Designing a nanobody against a Chloroflexota TfoX/Sxy family protein

The site on this TfoX/Sxy family protein from Chloroflexota posed two chemical problems at once. Its methionines and aromatic residues offered an oily surface that called for a close fit in shape, while its loops carried many lysines and arginines, whose positive charges are costly to bury without a partner.

Target sequence: MAWEKPSQELIDALEAVTPPPPVERRKMFGMPACFVNGYMFAGVFGHTIMLRLPEAEREKLLRNGGEPFAPMGRTMREYVCPPPSLVADRAKLRPWIKKAQAYAESLPPKQPKPRKGVAASRKPPRP

Starting nanobody, 120 residues: QVQLVESGGGLVQPGGSLRLSCAASGFTLRDYYSSWVRQAPGEGFEWVSSISRSGTIYDGDSAKGRFTTSRDDAKNTLYLQMSNLQPEDTGVYYCATSDDDDSPFLYDSWGQGTQVTVSS

Every structure and every effect on binding described here came from computation, and none was measured. Residues are numbered sequentially along each chain, without an antibody numbering scheme.

In the starting model, the binder's third complementarity-determining loop (CDR3) laid P104 and F105 against the oily surface, while its framework residues V37, F45 and W47 gathered around target W3. Binder D99 and D102 formed salt bridges with target K110 and R52, respectively. Each variant was made from the best design so far, called the baseline, and compared with it.

1. The first variant carried Y107F in CDR3, and it was predicted to bind more strongly than the starting design. The tyrosine had only grazed target M28. In a shifted pose, the phenylalanine lay against target W3, F29 and M72 and made a backbone hydrogen bond to target R26, although binder Y33 lost its hold on target M72 and R74. Removing the hydroxyl may have let the ring settle among nonpolar neighbors and so encouraged the new pose. Y107F was carried forward.

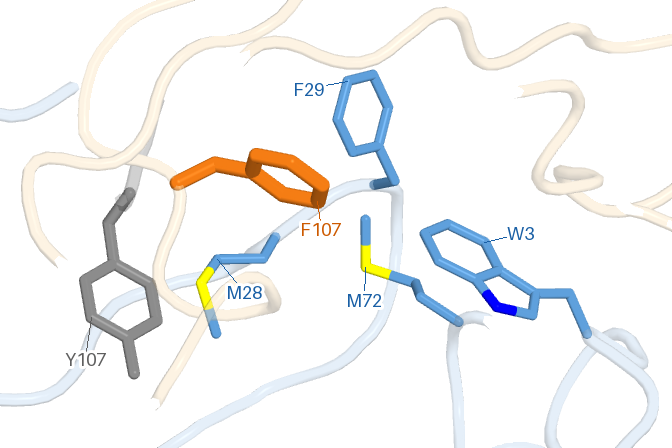
Y107F near target W3, M28, F29 and M72, with the old binder laid onto the new pose, the old side chain gray, the new one orange and target residues blue. Here and below, any dashes link polar atoms that lie close in one sampled model; the text goes by what most predictions agree on, which may be fewer bonds.

2. Next came D100E in CDR3, with predicted binding far looser than the baseline's. The aspartate had formed a salt bridge with target K110, whereas the glutamate turned to target R74, adding packing and a backbone hydrogen bond to a new salt bridge. Binder D101 lost its own backbone bond to that arginine, and binder V37 and A96 left target F29. The longer side chain seemed to gain its contacts at the expense of the surrounding fit, and D100 stayed.

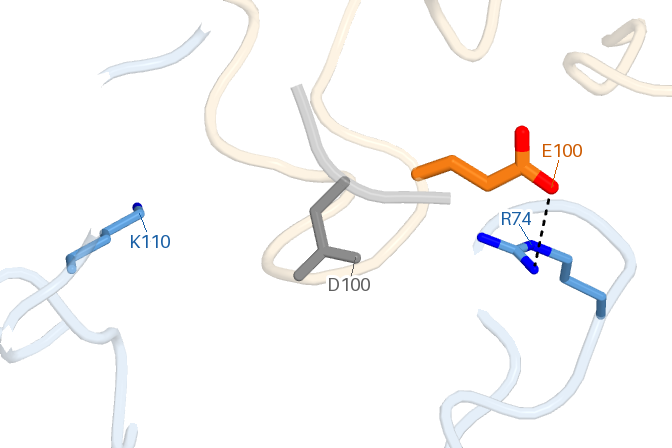
D100E with target R74 and K110.

3. Introduced together into CDR3, D101E, S103E, F105I and L106I were a predicted improvement for binding. Binder S103 had scarcely reached target M76 and Y79, but E103 rested on both, hydrogen-bonded to the tyrosine and formed a salt bridge with target R52. Glutamate can suit such a spot because it carries its charge on a nonpolar stem. Binder E101 kept the backbone bond to target R74, and binder I106 stayed on target F35 and M40. The smaller I105 gave up target M28, M40 and M50 but retained its other hydrophobic neighbors. No single replacement could be credited, and all four entered the baseline.

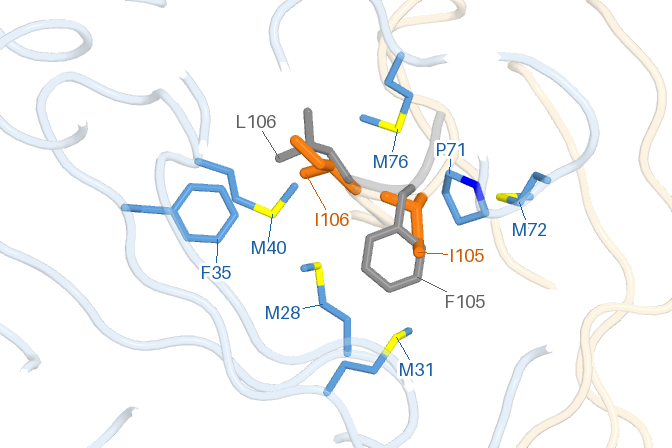
F105I and L106I among target M28, M31, F35, M40, P71, M72 and M76.

4. The Y33F variant, set against the baseline, was modelled as an equivalent binder. This CDR1 tyrosine had only brushed target M72 and R74, and the phenylalanine merely brushed the methionine. Binder D31 gained contact with target K116, to no evident benefit. The hydroxyl apparently had little to do in this pose, and Y33 was retained.

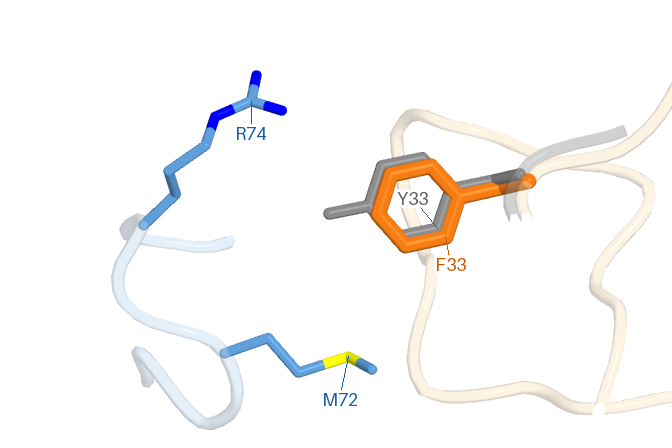
Y33F beside target M72 and R74.

5. G26A and F27Y in CDR1 were evaluated with A96T and F107S in CDR3, and this binder was predicted to bind about as strongly as the baseline. Binder A26 and Y27 had no stable target contacts, although F27 had leaned on target R115. Binder T96 met target F29 as the alanine had, while the small, polar S107 surrendered the ring's packing against target W3, F29 and M72. The pose shifted, returning binder Y33 to target M72 and R74 and bringing binder E46 onto target W3. Those gains may have offset the losses, so a ring at 107 did not appear indispensable. None of these replacements was kept.

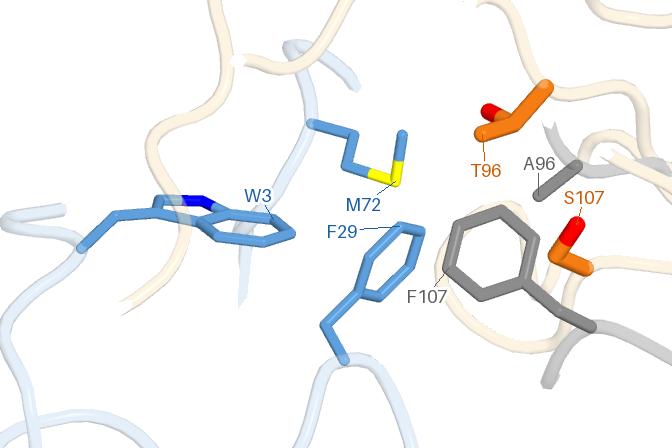
F107S and A96T with target W3, F29 and M72.

6. With R53K in CDR2, predicted binding was essentially indistinguishable from the baseline's. Both arginine and lysine placed a positive charge near target K113, so any repulsion presumably persisted. R53 stayed.

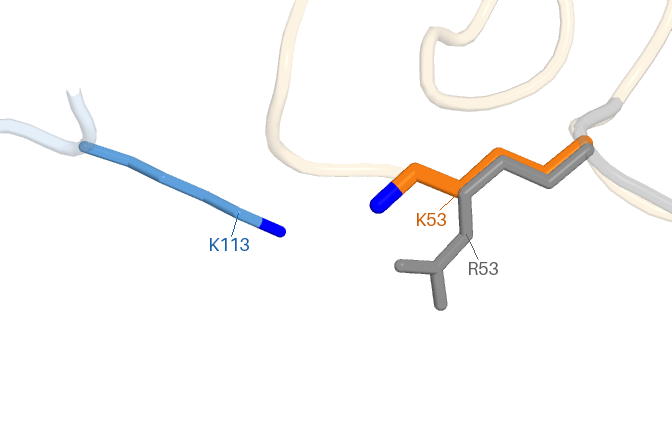
R53K near target K113.

7. Introduced into CDR3, D100A was a neutral change for predicted binding. Alanine lost the salt bridge to target K110 and found no lasting partner, while binder V2 gained contact with target V118. The bridge therefore looked dispensable, which suggested that D100E had suffered from what the glutamate disturbed nearby. The baseline kept D100.

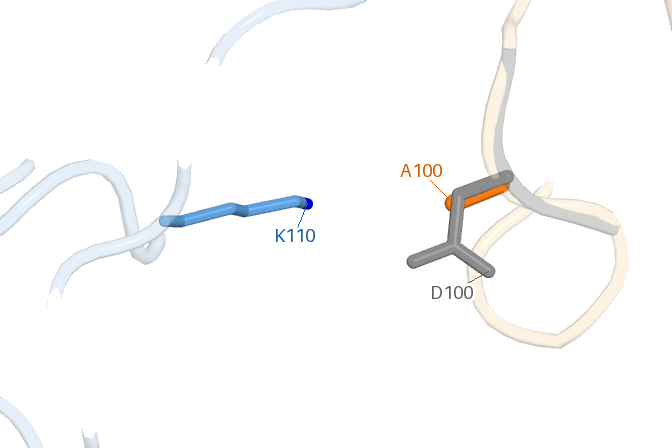
D100A near target K110.

8. Compared with the baseline, the Y32R variant was an equivalent binder in the prediction. The CDR1 tyrosine had rested on target R115 and hydrogen-bonded to it. The new arginine held no steady contact, and binder T97 also lost its hydrogen bond to target R115. These contacts seemed to contribute little, perhaps because water could replace them. Y32R was not adopted.

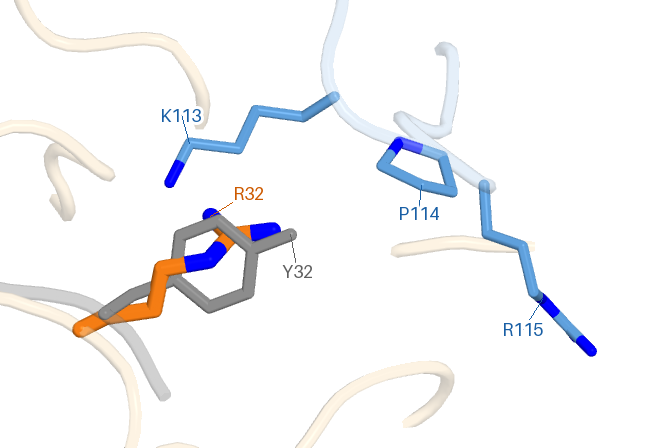
Y32R with target K113, P114 and R115.

9. The next variant carried T97D in CDR3 and was expected to bind about as strongly as the baseline. A hydrogen bond to target R115 became a salt bridge. The added attraction may have been cancelled by the cost of stripping water from a carboxylate, and T97 remained.

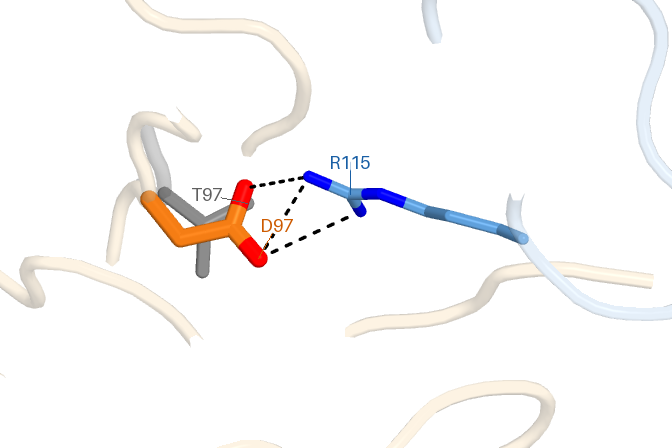
T97D beside target R115.

10. Then came P104L in CDR3, with modelled binding looser than the baseline's. Proline had nestled against target M72 and M76, but leucine kept only the latter. Binder D102 gained a salt bridge with target R77, while binder T97, D100 and E101 lost their bonds to target R115, K110 and R74, respectively. Proline restricts the backbone, so these scattered losses suggested that it had been holding the loop in shape. P104 stayed.

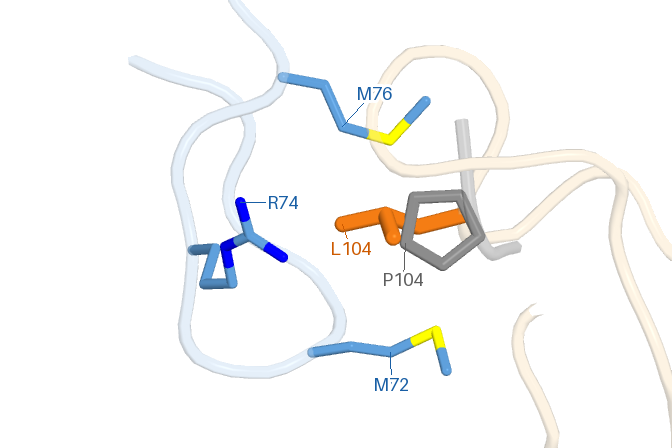
P104L with target M72, R74 and M76.

11. Introduced on its own into CDR1, F27Y was computed to be neutral for binding. The ring went from resting on target R115 to skimming target K116, and binder T97 lost its hydrogen bond to that arginine. Contacts with target R115 again seemed easy to spare. The baseline was unchanged.

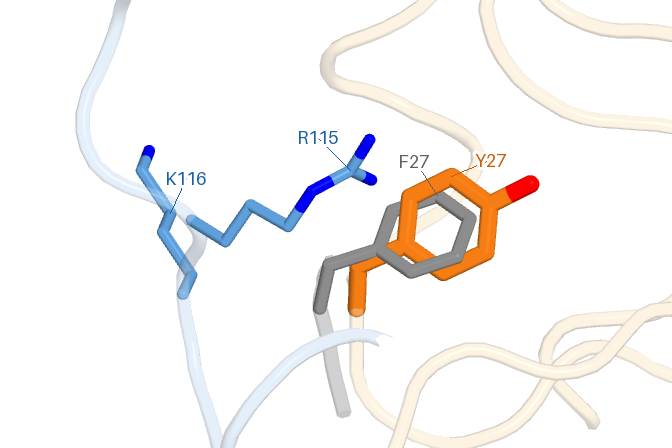
F27Y near target R115 and K116.

12. The I105L variant, set against the baseline, was predicted to be a weaker binder. At this CDR3 position, leucine kept target W3, F45 and P71 and added target F29, but lost target M31, F69, M72 and M76. Binder V37 also left target W3, and binder Y94 and A96 left target F29. Because the two side chains are isomers, shape was the likely cause: isoleucine branches nearer the backbone and apparently fitted this cluster better. I105 was retained.

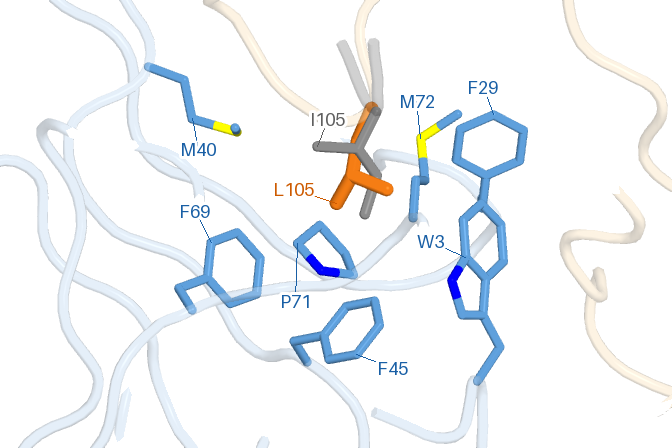
I105L among target W3, F29, M40, F45, F69, P71 and M72.

13. Y58Q was evaluated in CDR2, and this binder was predicted to bind more strongly than the baseline. Tyrosine had lain against target R74, whereas glutamine only grazed target M72 and G73, so the local contacts did not explain the gain. In the binder's framework, Y94 gained target P127 and W110 gained target R126 and P127, which may have contributed. Y58Q was carried forward.

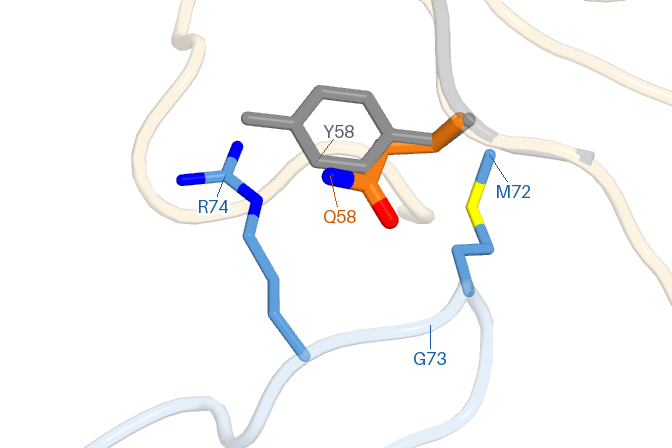
Y58Q with target M72, G73 and R74.

14. With I106P in CDR3, predicted binding was far looser than the baseline's. Isoleucine had covered target F35 and M40, but proline met target M28 instead, and the pose shifted. Binder P104 moved onto target M40 and F69, while binder F27 and T97 lost target R115 and binder Y94 lost target P127. A proline here probably bent the loop unfavorably, besides removing a well-fitted side chain. I106 stayed.

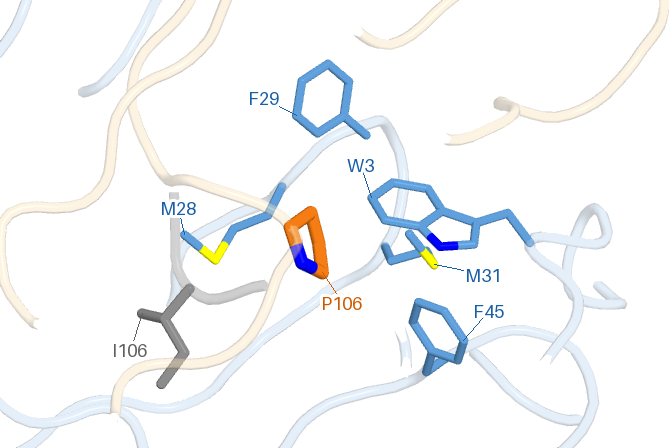
I106P with target W3, M28, F29, M31 and F45, the old binder laid onto the new pose.

15. Introduced into CDR3, D108E was a neutral change for modelled binding. The aspartate's salt bridge with target R115 gave way to faint contacts with target R26 and R115. Binder S109 picked up a hydrogen bond to target R115, while binder D100 lost target K110 and some framework packing on target R126 and P127 disappeared. These outlying contacts appeared to be exchangeable at little cost, and D108 was kept.

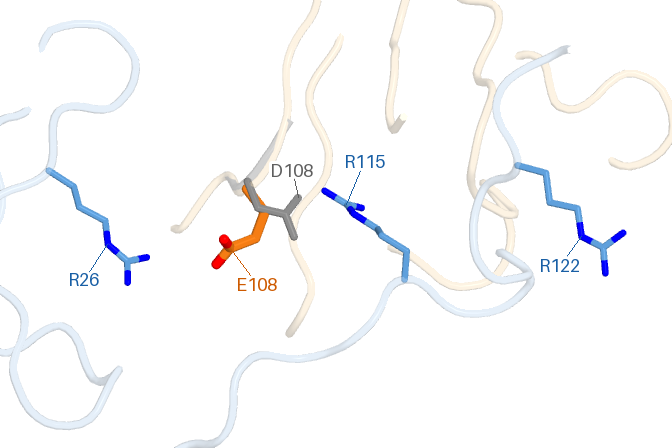
D108E near target R26, R115 and R122.

16. Relative to the baseline, the T28A variant was computed to be an equivalent binder. The CDR1 threonine had hardly reached target K116 and alanine made no stable contact, so there was probably little to lose. T28 remained.

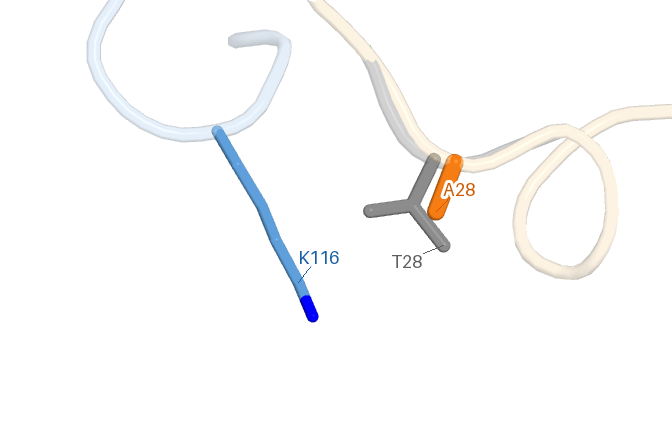
T28A near target K116.

17. Another variant carried P104N in CDR3, and it was predicted to bind more weakly than the baseline. Asparagine kept target M72 but lost target M76, while binder I105 came off target M72 and binder W110 off target R126. Both a polar and a nonpolar replacement had now fallen short, supporting the inference that proline's ring and backbone constraint mattered here. P104 was retained.

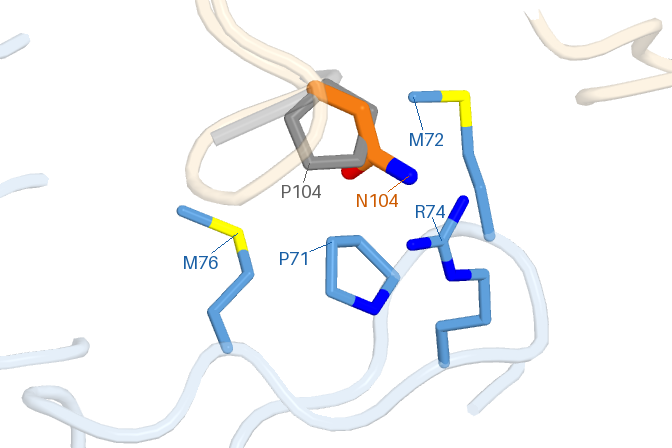
P104N with target P71, M72, R74 and M76.

18. Next came S35D in CDR1, S50A in CDR2, and D99F and D108N in CDR3, with predicted binding far looser than the baseline's. Both serines had lightly touched target M72. Binder D99 had rested on target K113 and hydrogen-bonded to its backbone, and binder D108 had paired with target R115. The variant could not be placed reliably on the target, so its contacts were unknown. A new charge beside methionine, or the loss of acids facing a basic loop, might have hurt, but no one replacement could be blamed. None was kept.

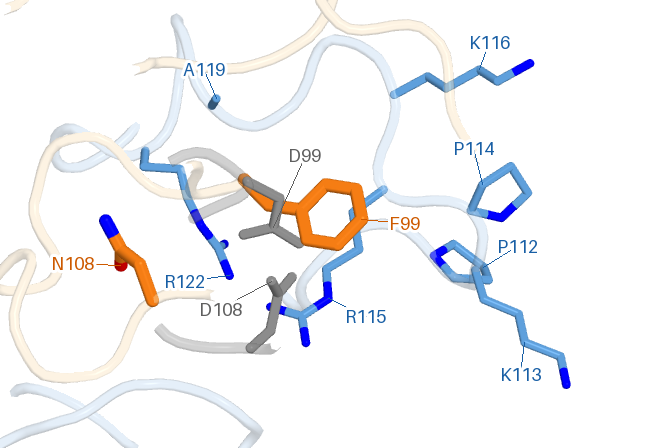
D99F and D108N with target P112, K113, P114, R115, K116, A119 and R122.

The best design overall was variant 13, which combined Y58Q, D101E, S103E, F105I, L106I and Y107F. It was predicted to bind far better than the starting nanobody, and its interface was modelled with confidence.

Final sequence: QVQLVESGGGLVQPGGSLRLSCAASGFTLRDYYSSWVRQAPGEGFEWVSSISRSGTIQDGDSAKGRFTTSRDDAKNTLYLQMSNLQPEDTGVYYCATSDDEDEPIIFDSWGQGTQVTVSS

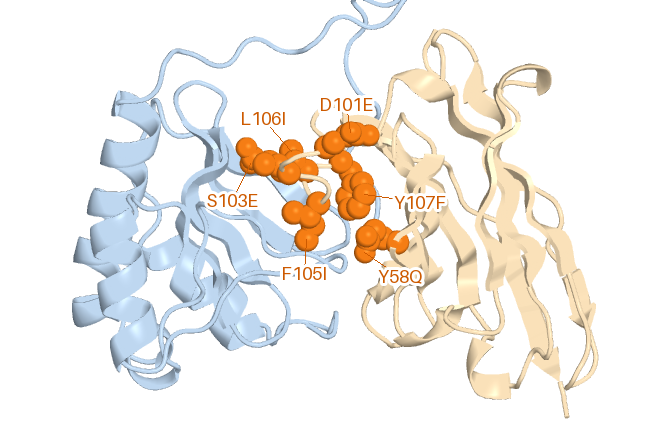
The whole final complex, with the target pale blue, the binder pale orange and side chains that differ from the start shown as orange spheres.

The predictions favored a binder whose CDR3 closely matched the target's methionines and aromatic rings. That meant proline at 104 against target M72 and M76, isoleucine at 105 within the hydrophobic cluster, and a branched aliphatic side chain at 106 on target F35 and M40. Phenylalanine was preferred to tyrosine at 107, and nonpolar framework residues completed the cover of target W3 and F29. The favored design also had glutamine at 58 and a glutamate at 103 reaching target R52 and Y79, although that glutamate was never tested alone.

The predictions were largely indifferent to the single replacements in CDR1 and to individual contacts with target K110 and R115. The changes to avoid were those that appeared to disturb the fit of CDR3: replacing P104, putting proline at 106, and even the seemingly conservative I105L and D100E.